# Shaping a nanobody against a Bdellovibrio HPt domain

A largely helical surface that mixes exposed hydrocarbon with charge poses an awkward problem: a partner must cover the nonpolar side chains without stranding the polar groups between them. The site considered here, on an HPt domain-containing protein from Bdellovibrio sp. NC01, is of this kind, and the binder is a 118-residue nanobody. All structures and binding effects described here are computed, and none is measured.

Target sequence: MHDPELLVTVEDLLRLRELDGGEMELMKSVSDYFFKTIFQDFERIQKLNEQEKLFEAQEEAHRLRASCLSLGLRPLGELFGAIEKNFVLWDEHGRREHLVRIEFCLNQSTKELSKVLESLLG

Starting nanobody: QVQLQESGGGLVQAGGSLRLSCAASAAIFRTNSMGWYRQAPGKERAAAAAATVGGSTRAADSVKGRFTISRDNAKNTVYLQMNSLKPEDTAVYYCAALDALDPDKLYWGQGTQVTVSS

In silico complex, binder last:
């Protein structure tokens, strides 16, 4: 039996608690901001793609990769990392396919993060 | 085995020009988008210019108008013509090719140093 794919690496989340002296306030603050903004931020990348502003999309993806990794969202972070490195080399079809992969992974990752945070916070 | 060979780097005065070359195998050149990336001291490697297999070329805003990427199909070579060089252009420049089978993977050359003195 294969282990489920790990959308959330809990050890990365616990690093936030360590930085907060064992408290959960930083973890909650970082995650609340992420939930509040991530879908709007992804939509910004989609708009930059439509405008053919591909270098700007790579810069935004760099920021979003960092946000994902801070919360243990390694698969999602890797998908933004691929934009950061490769977007200007992809044709329009390849860019659209990658954005669909991110949309799916983003939806699954946010659901899994919510479950993990509920377990840790509550 | 993917092999990308950069050449043309060196030391140049501000305002000067250099032309970088990246030779690739015919198979890679024919089927893959290619680009030039650079890594300045203390920074992450970033795309500077790209030439897609479909013929489009693109340049980052920081080098637009100064750097021109081109392809020479007869020599299976991608060039980066760098004009009006500034000290902030100092970096290791890498040729890259997009993997034909894995769109998330780049093949890299060994890099060539460009140093722009004031």
């Amino acid at each position: 039996m294969h282990d489920p794919e790990l959308l959330v690496t809990v050890e990365d989340l616990l690093r936030l608690r360590e930085l907060d002296g064992g408290e959960m306030e930083l973890m909650k603050s970082v995650s609340d901001y992420f939930f509040k903004t991530i879908f709007q931020d992804f939509e910004r990348i989609q708009k930059l793609n439509e405008q053919e502003k591909l270098f700007e999309a790579q810069e935004e993806a760099h920021r979003l990769r960092a946000s994902c990794l801070s919360l243990g969202l390694r698969p999602l972070g890797e998908l933004f990392g691929a934009i950061e490195k490769n977007f200007v080399l992809w044709d329009e079809h390849g860019r659209r396919e990658h954005l669909v992969r991110i949309e799916f992974c983003l939806n699954q990752s946010t659901k899994e993060l919510s479950k993990v945070l509920e377990s840790l916070l509550g | 085995q993917v092999q990308l060979q950069e050449s043309g780097g060196g030391l140049v005065q501000a305002g000067g020009s250099l032309r970088l070359s990246c030779a690739a195998s015919a198979a890679i050149f024919r089927t893959n988008s290619m680009g030039w990336y650079r890594q300045a001291p203390g920074k992450e490697r970033a795309a500077a210019a790209a030439a897609t297999v479909g013929g489009s070329t693109r340049a980052a805003d920081s080098v637009k108008g100064r750097f021109t990427i081109s392809r020479d199909n007869a020599k299976n070579t991608v060039y980066l013509q760098m004009n009006s060089l500034k000290p902030e252009d100092t970096a290791v420049y890498y040729c890259a090719a997009l993997d034909a089978l894995d769109p998330d993977k780049l093949y890299w050359g060994q890099g060539t140093q460009v140093t722009v003195s004031s």

Numbering is sequential along each chain and follows no antibody scheme. Residues belong to the binder unless marked as the target's.

In the starting model, framework residues A47 and A60 rest on target F55, Y37 hydrogen-bonds to the backbone of target K85, and the three CDR loops gather around target V88, L89 and W90. Each mutant is made from the best design so far and compared with it.

## S33P/G35S/D104S

In CDR1, S33 lies against target L89 and hydrogen-bonds to its backbone, while G35 grazes it. D104 in CDR3 forms a salt bridge with target R101. The predicted grip of this mutant loosens, and no reliable pose emerges. Serine cannot keep the salt bridge and proline has no hydrogen-bond donor, but the swaps cannot be judged separately.

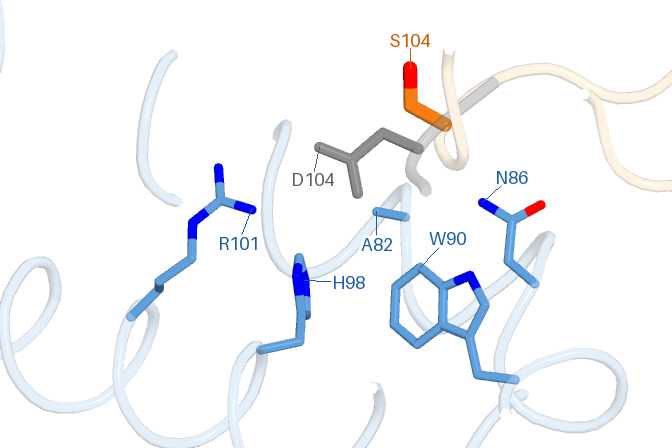
D104S near target N86, W90 and R101, with the old side chain gray, the new one orange and target residues blue, as in the other close-ups. These views use one predicted model apiece and draw its polar contacts as dashes; only those that persist from model to model count as bonds in the text.

## D104E

This swap lengthens the acid paired with target R101 by one methylene. It is predicted to favor binding and is carried forward. E104 keeps the salt bridge and adds packing on target A82, although the P103 backbone loses a hydrogen bond to target N86. The extra reach probably lets it cover more of the helix.

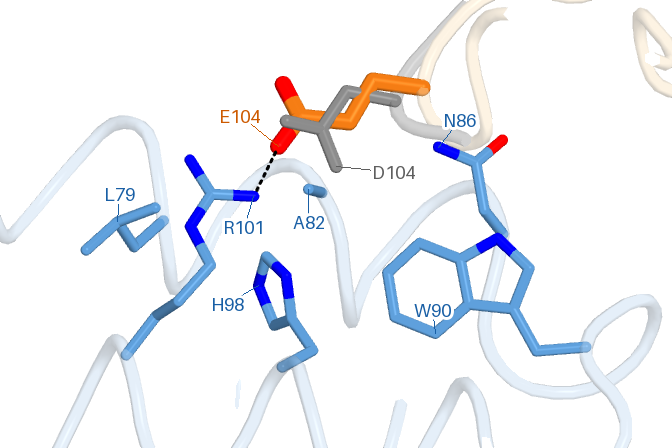
D104E among target L79, A82 and R101.

## G54S/L98A/D99S

L98 in CDR3 covers target L89 and W90, whereas G54 in CDR2 and D99 in CDR3 have no stable partner. Predicted affinity diminishes, and the complex cannot be placed with confidence. Lost leucine packing may contribute in this background, though no swap is isolated.

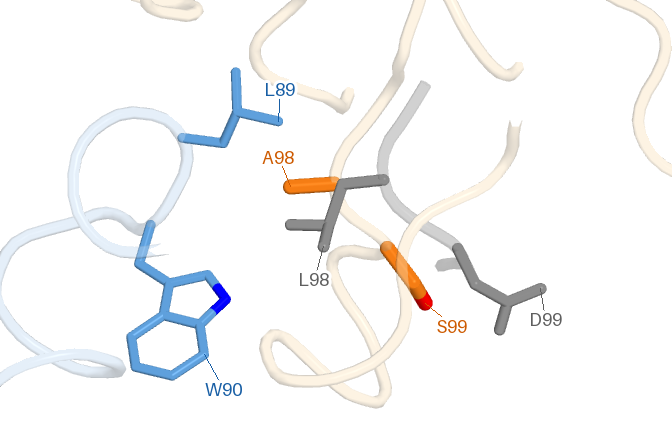
L98A and D99S beside target L89 and W90.

## R58L/L98E/P103E

R58 in CDR2 pairs with target E52, lies across target L54 and F55, and hydrogen-bonds to the backbone of target V88. L98 covers target L89 and W90, and P103 in CDR3 meets that tryptophan through packing and a backbone hydrogen bond. The mutant should bind far less avidly than the best design so far. Its pose is uncertain, but removing a salt bridge while bringing acids to a nonpolar patch is plausibly costly.

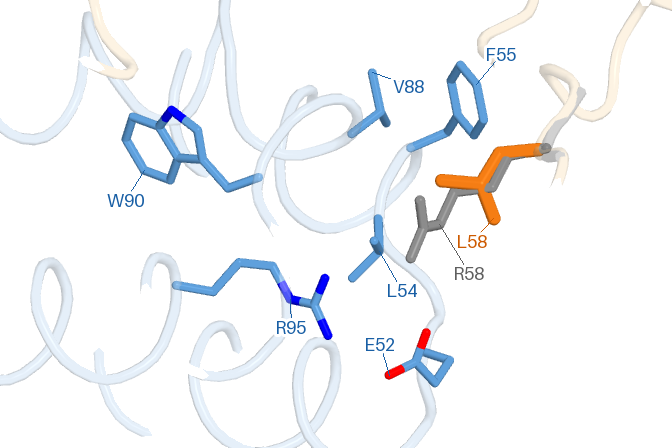
R58L, laid onto the earlier design's pose, near target E52, L54 and F55.

## A100S

A100 in CDR3 has no lasting contact with the target. Predicted affinity after the swap stands about level with that of the best design so far, which keeps its alanine. The serine finds no partner either, so its hydroxyl seems to add nothing.

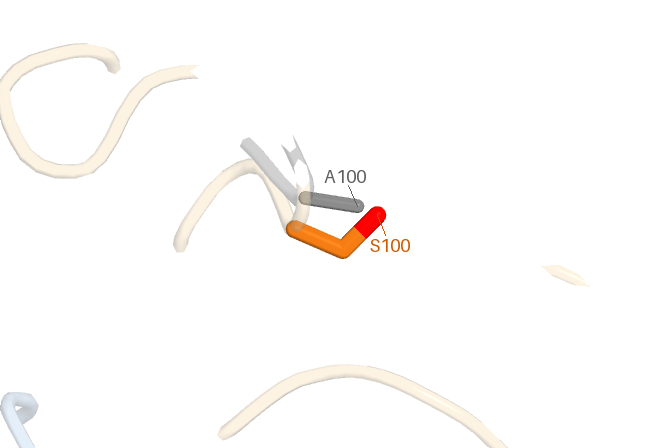
A100S, with no target residue close enough to be drawn.

## M34I/R58Y/L98A

M34 in CDR1 brushes target L89, R58 bridges to target E52 across L54 and F55, and L98 covers target L89 and W90. The modelled grip loosens, with no dependable pose. Tyrosine could supply packing but not arginine's charge, which is one possible cause among the three swaps.

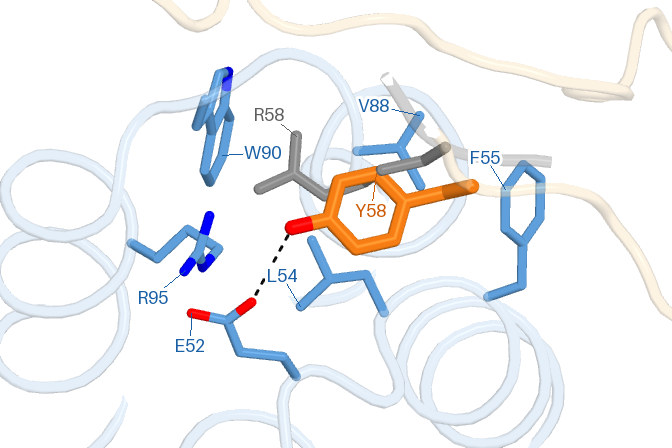
R58Y near target E52, F55 and V88.

## T31S/S33G/G54D

T31 in CDR1 and G54 make no regular contact, while S33 packs against target L89 and bonds to its backbone. Together the swaps are predicted to favor binding, and all are kept. G33 only grazes target L89, and S31 and D54 remain unengaged, but L98 and the E104 backbone now reach target N86. Removing the side chain at 33 may let the binder settle differently, although this mutant cannot establish that.

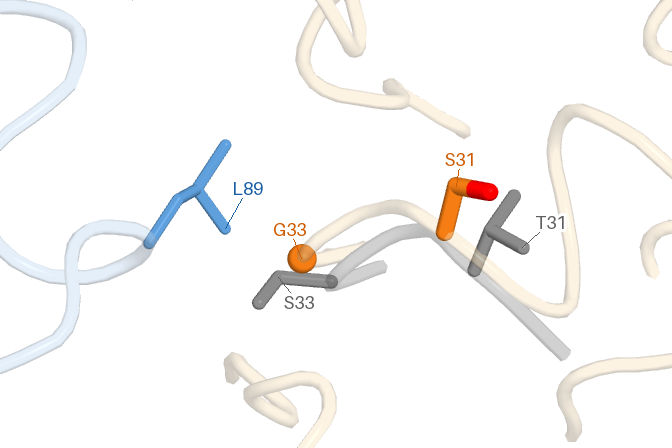
S33G and T31S, with target L89.

## G35T/A50V/P103L

G35 skims target L89, A50 in CDR2 rests on target V88, and the P103 backbone hydrogen-bonds to target W90. Predicted affinity drops sharply, and no trustworthy pose remains. Every swap adds bulk, so crowding is a reasonable guess, as is losing proline's restraint on CDR3.

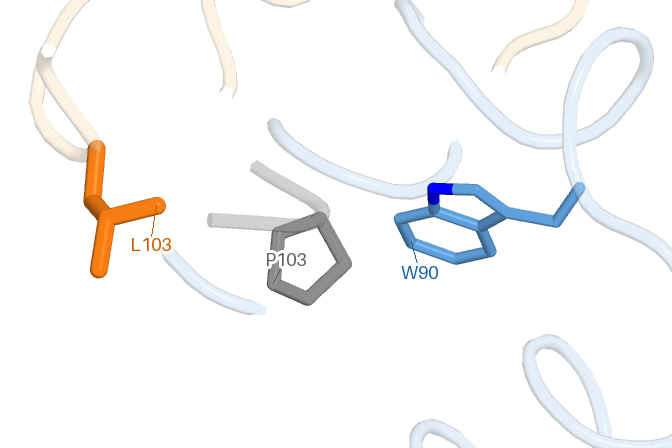
P103L, laid onto the earlier design's pose, beside target W90.

## L98A/E104F/L106T

In CDR3, L98 touches target N86, L89 and W90, and L106 leans on target N86. E104 contacts target A82 and N86 and holds the salt bridge to target R101. This mutant should bind more avidly and becomes the best design so far.

F104 trades the salt bridge for packing on target E78, L79 and A82, and T106 hydrogen-bonds to target N86. A98 still touches target N86 and L89, while P103 exchanges its hydrogen bond to target W90 for packing. Burying the ring and satisfying the asparagine may together outweigh the lost ion pair. L98A, earlier part of weaker mutants, is evidently tolerable in this company.

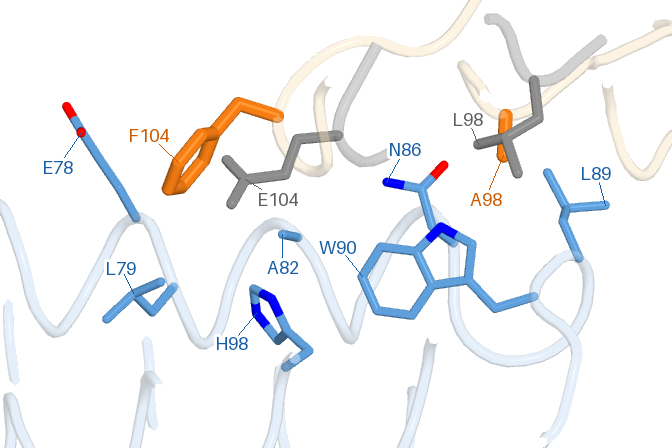
E104F and L98A with target E78, L79, A82, N86 and L89.

## G33P/A96T/F104L

G33 and A96, at the base of CDR3, lie at the fringe of target L89, while F104 covers target E78, L79 and A82. Computed affinity stands far below that of the best design so far. P33 now presses on target L89, framework Y37 loses its packing there, and T96 remains peripheral. L104 hardly reaches the ring's former partners. Displacement around the target leucine and poorer coverage of the helix could both contribute.

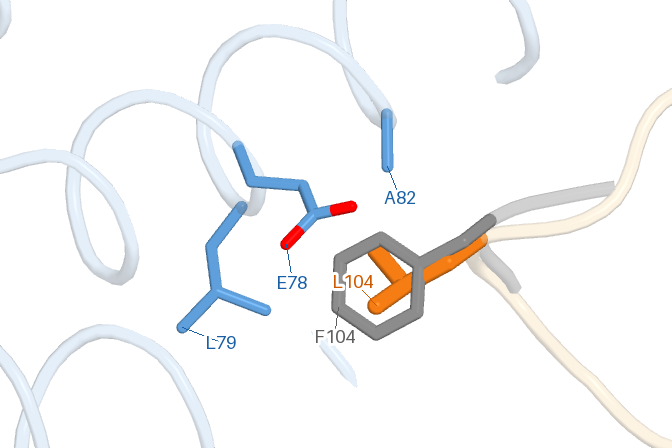
F104L beside target E78, L79 and A82.

## D54S

D54 has no consistent contact with the target. With serine in its place the predicted grip tightens, and the swap is retained. S54 hydrogen-bonds to target D91 through both backbone and side chain, and nearby T52 joins in. Removing a negative charge probably allows CDR2 to approach the target's aspartate.

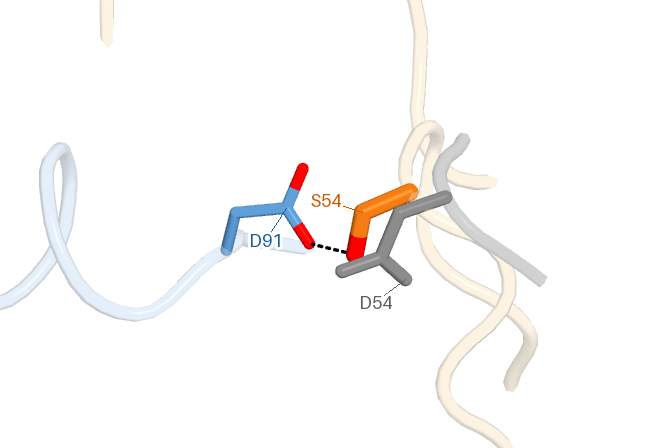
D54S beside target D91.

## D99E

D99 only brushes target W90. The swap has an essentially neutral predicted influence on binding and is not kept. E99 is just as peripheral, which suggests that the length of this acid matters little.

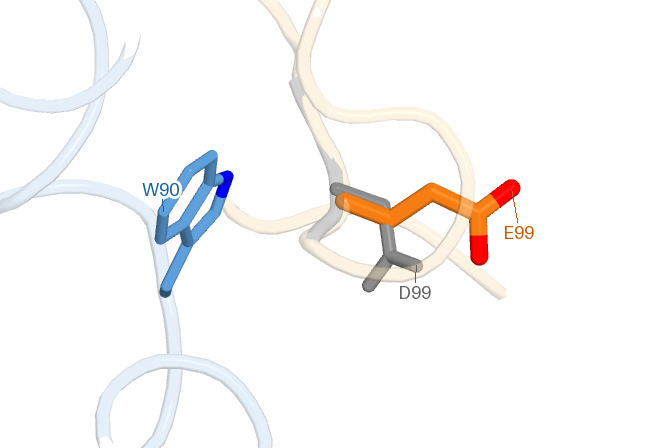
D99E near target W90.

## G33N/S54L/F104L

G33 grazes target L89, S54 hydrogen-bonds to target D91, and F104 covers target E78, L79 and A82. Predicted affinity is greatly diminished. N33 gains packing and a hydrogen bond at target L89, but both L54 and T52 lack bonds to target D91, and R58 loses one to the backbone of target W90. L104 retains only target L79. The local gain at 33 seems unable to offset these scattered losses.

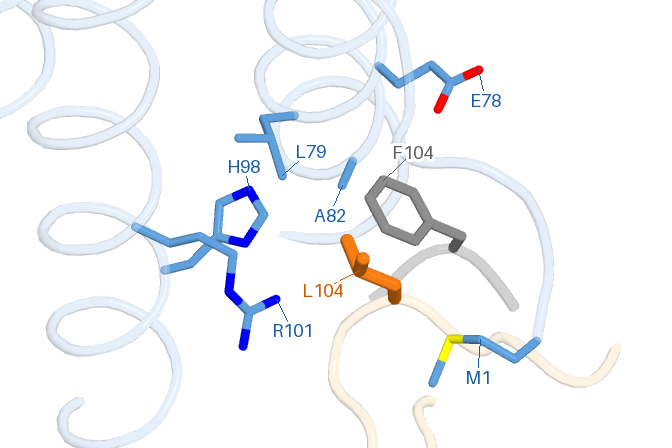
F104L with target E78, L79, A82 and R101.

## A100G/P103I/F104L

A100 now rests on target W90 and G94, P103 on target W90 and H98, and F104 on target E78, L79 and A82. The mutant should bind less avidly than the best design so far. I103 preserves proline's contacts, but G100 barely reaches its partners and L104 loses steady contact altogether. Thinner packing and a more flexible CDR3 are likely explanations.

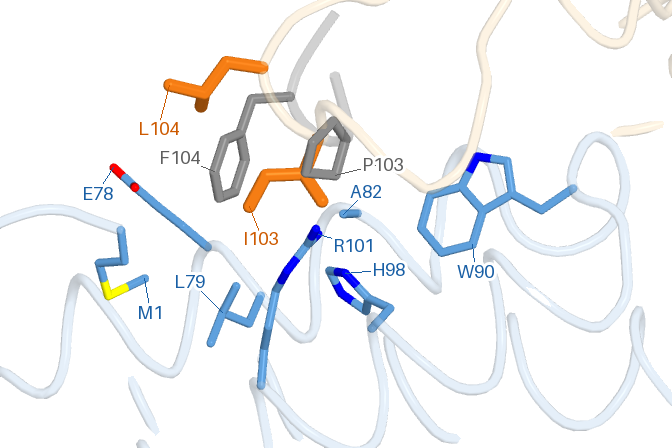
P103I and F104L near target L79, A82, W90 and H98.

## G33V

G33 makes only glancing contact with target L89. Predicted affinity after this single swap stands far below that of the best design so far, and the pose becomes uncertain. A branched side chain probably does not fit this close to the target.

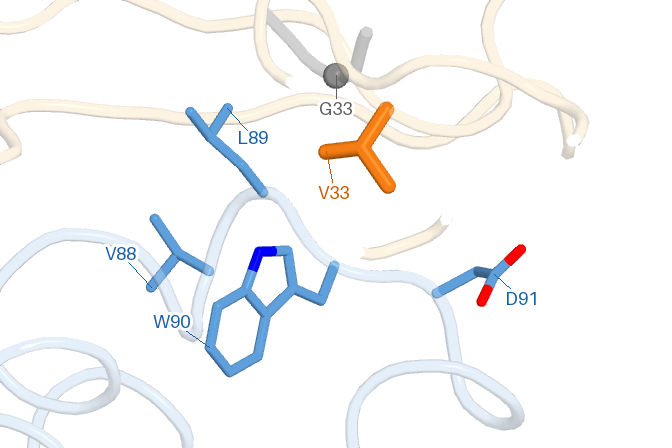
G33V near target V88, L89, W90 and D91.

## G33S

This swap restores the starting serine where glycine skims target L89. The modelled grip loosens greatly. S33 recovers its packing and its hydrogen bond to the backbone of target L89, yet T52 and S54 lose their bonds to target D91. Even a small side chain here appears to hold CDR2 away, so a contact gained locally can cost more elsewhere.

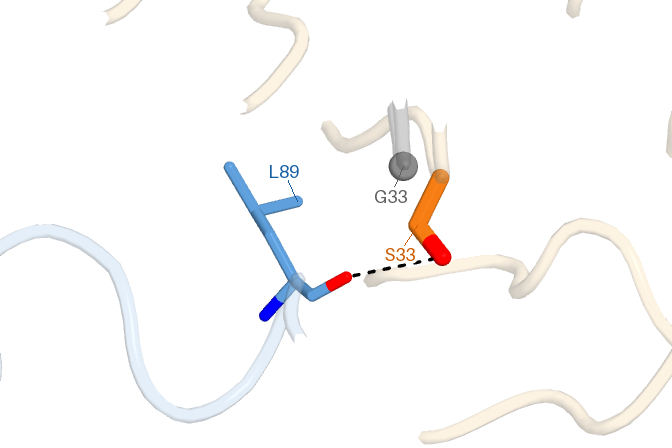
G33S beside target L89.

## A98S/D99S/A100P

A98 touches target N86 and L89, D99 grazes target W90, and A100 lies on target W90 and G94. The swaps are predicted to favor binding and are carried forward. S98 keeps alanine's packing and adds hydrogen bonds to target N86 and W90, while S99 and P100 retain their predecessors' contacts. A50 gains packing on target L89 and T52 on target W90, although F104 leaves target A82. The new bonds and a stiffer loop may share the credit.

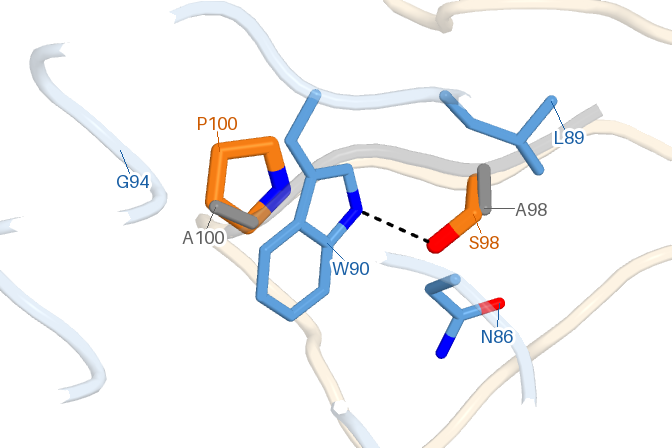
A98S and A100P among target N86, L89, W90 and G94.

## A50V/S56I/S99P

A50 sits on target V88 and L89, S56 in CDR2 skims target D91, and S99 skims target W90. Predicted affinity falls steeply. The new residues keep the same partners, and P100 and P103 gain contact with target R101, but A47 leaves target F55. A shifted binder is conceivable, though the contacts do not explain so large a loss.

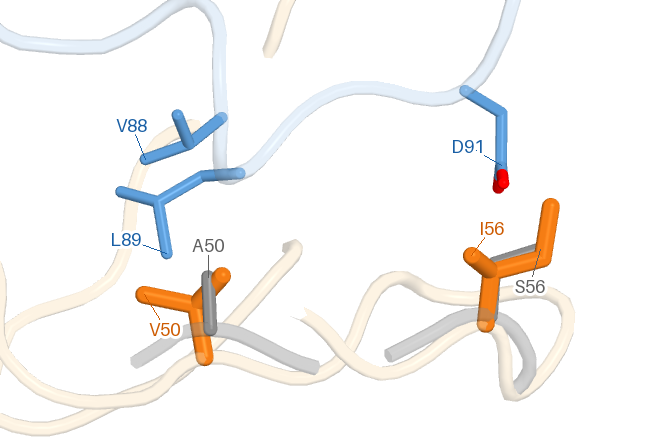
A50V and S56I near target V88, L89 and D91.

## S54F

S54 hydrogen-bonds to target D91 through its backbone and hydroxyl. The mutant should bind about as well as the best design so far, and it is not adopted. F54 keeps the backbone bond and packs against target D91, while the V53 backbone adds a bond to it. The hydroxyl thus appears replaceable when the main chain stays engaged.

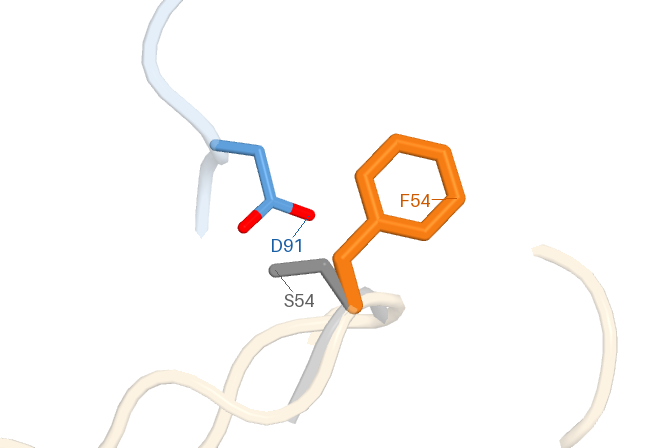
S54F beside target D91.

## What the predictions favor

The best design overall differs from the start by T31S/S33G/G54S/L98S/D99S/A100P/D104F/L106T. It is predicted to bind far more strongly, with a confidently modelled interface.

Final nanobody: QVQLQESGGGLVQAGGSLRLSCAASAAIFRSNGMGWYRQAPGKERAAAAAATVSGSTRAADSVKGRFTISRDNAKNTVYLQMNSLKPEDTAVYYCAASSPLDPFKTYWGQGTQVTVSS

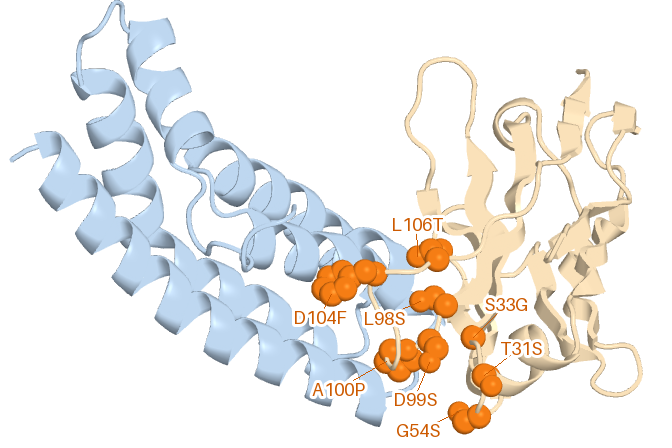
The final complex, with the target pale blue, the binder pale orange and side chains that differ from the start as orange spheres.

The predictions favor small residues facing target V88 and L89. Glycine at 33 is the clearest case, since serine or valine alone is heavily penalized. Alanine at 50 also seems prudent, though valine appears there only alongside other swaps.

Around this center, the favored design supplies uncharged hydrogen-bonding groups: T52 and S54 for target D91, S98 for target N86 and W90, and T106 for target N86. Position 54 accepts phenylalanine but fares worse with aspartate. P100 and P103 flank target W90, and F104 covers target E78 and L79, which leucine does less well in every mutant that carries it. R58 pairs with target E52 and joins A47 and A60 on target F55, while Y37 holds the backbone of target K85. The support for R58, P103 and F104 comes from combined swaps and is correspondingly less certain.

The predictions argue against a side chain at 33, an acid facing target D91 and, more tentatively, added bulk near target V88 and L89 or the loss of the arginine at 58 or the ring at 104.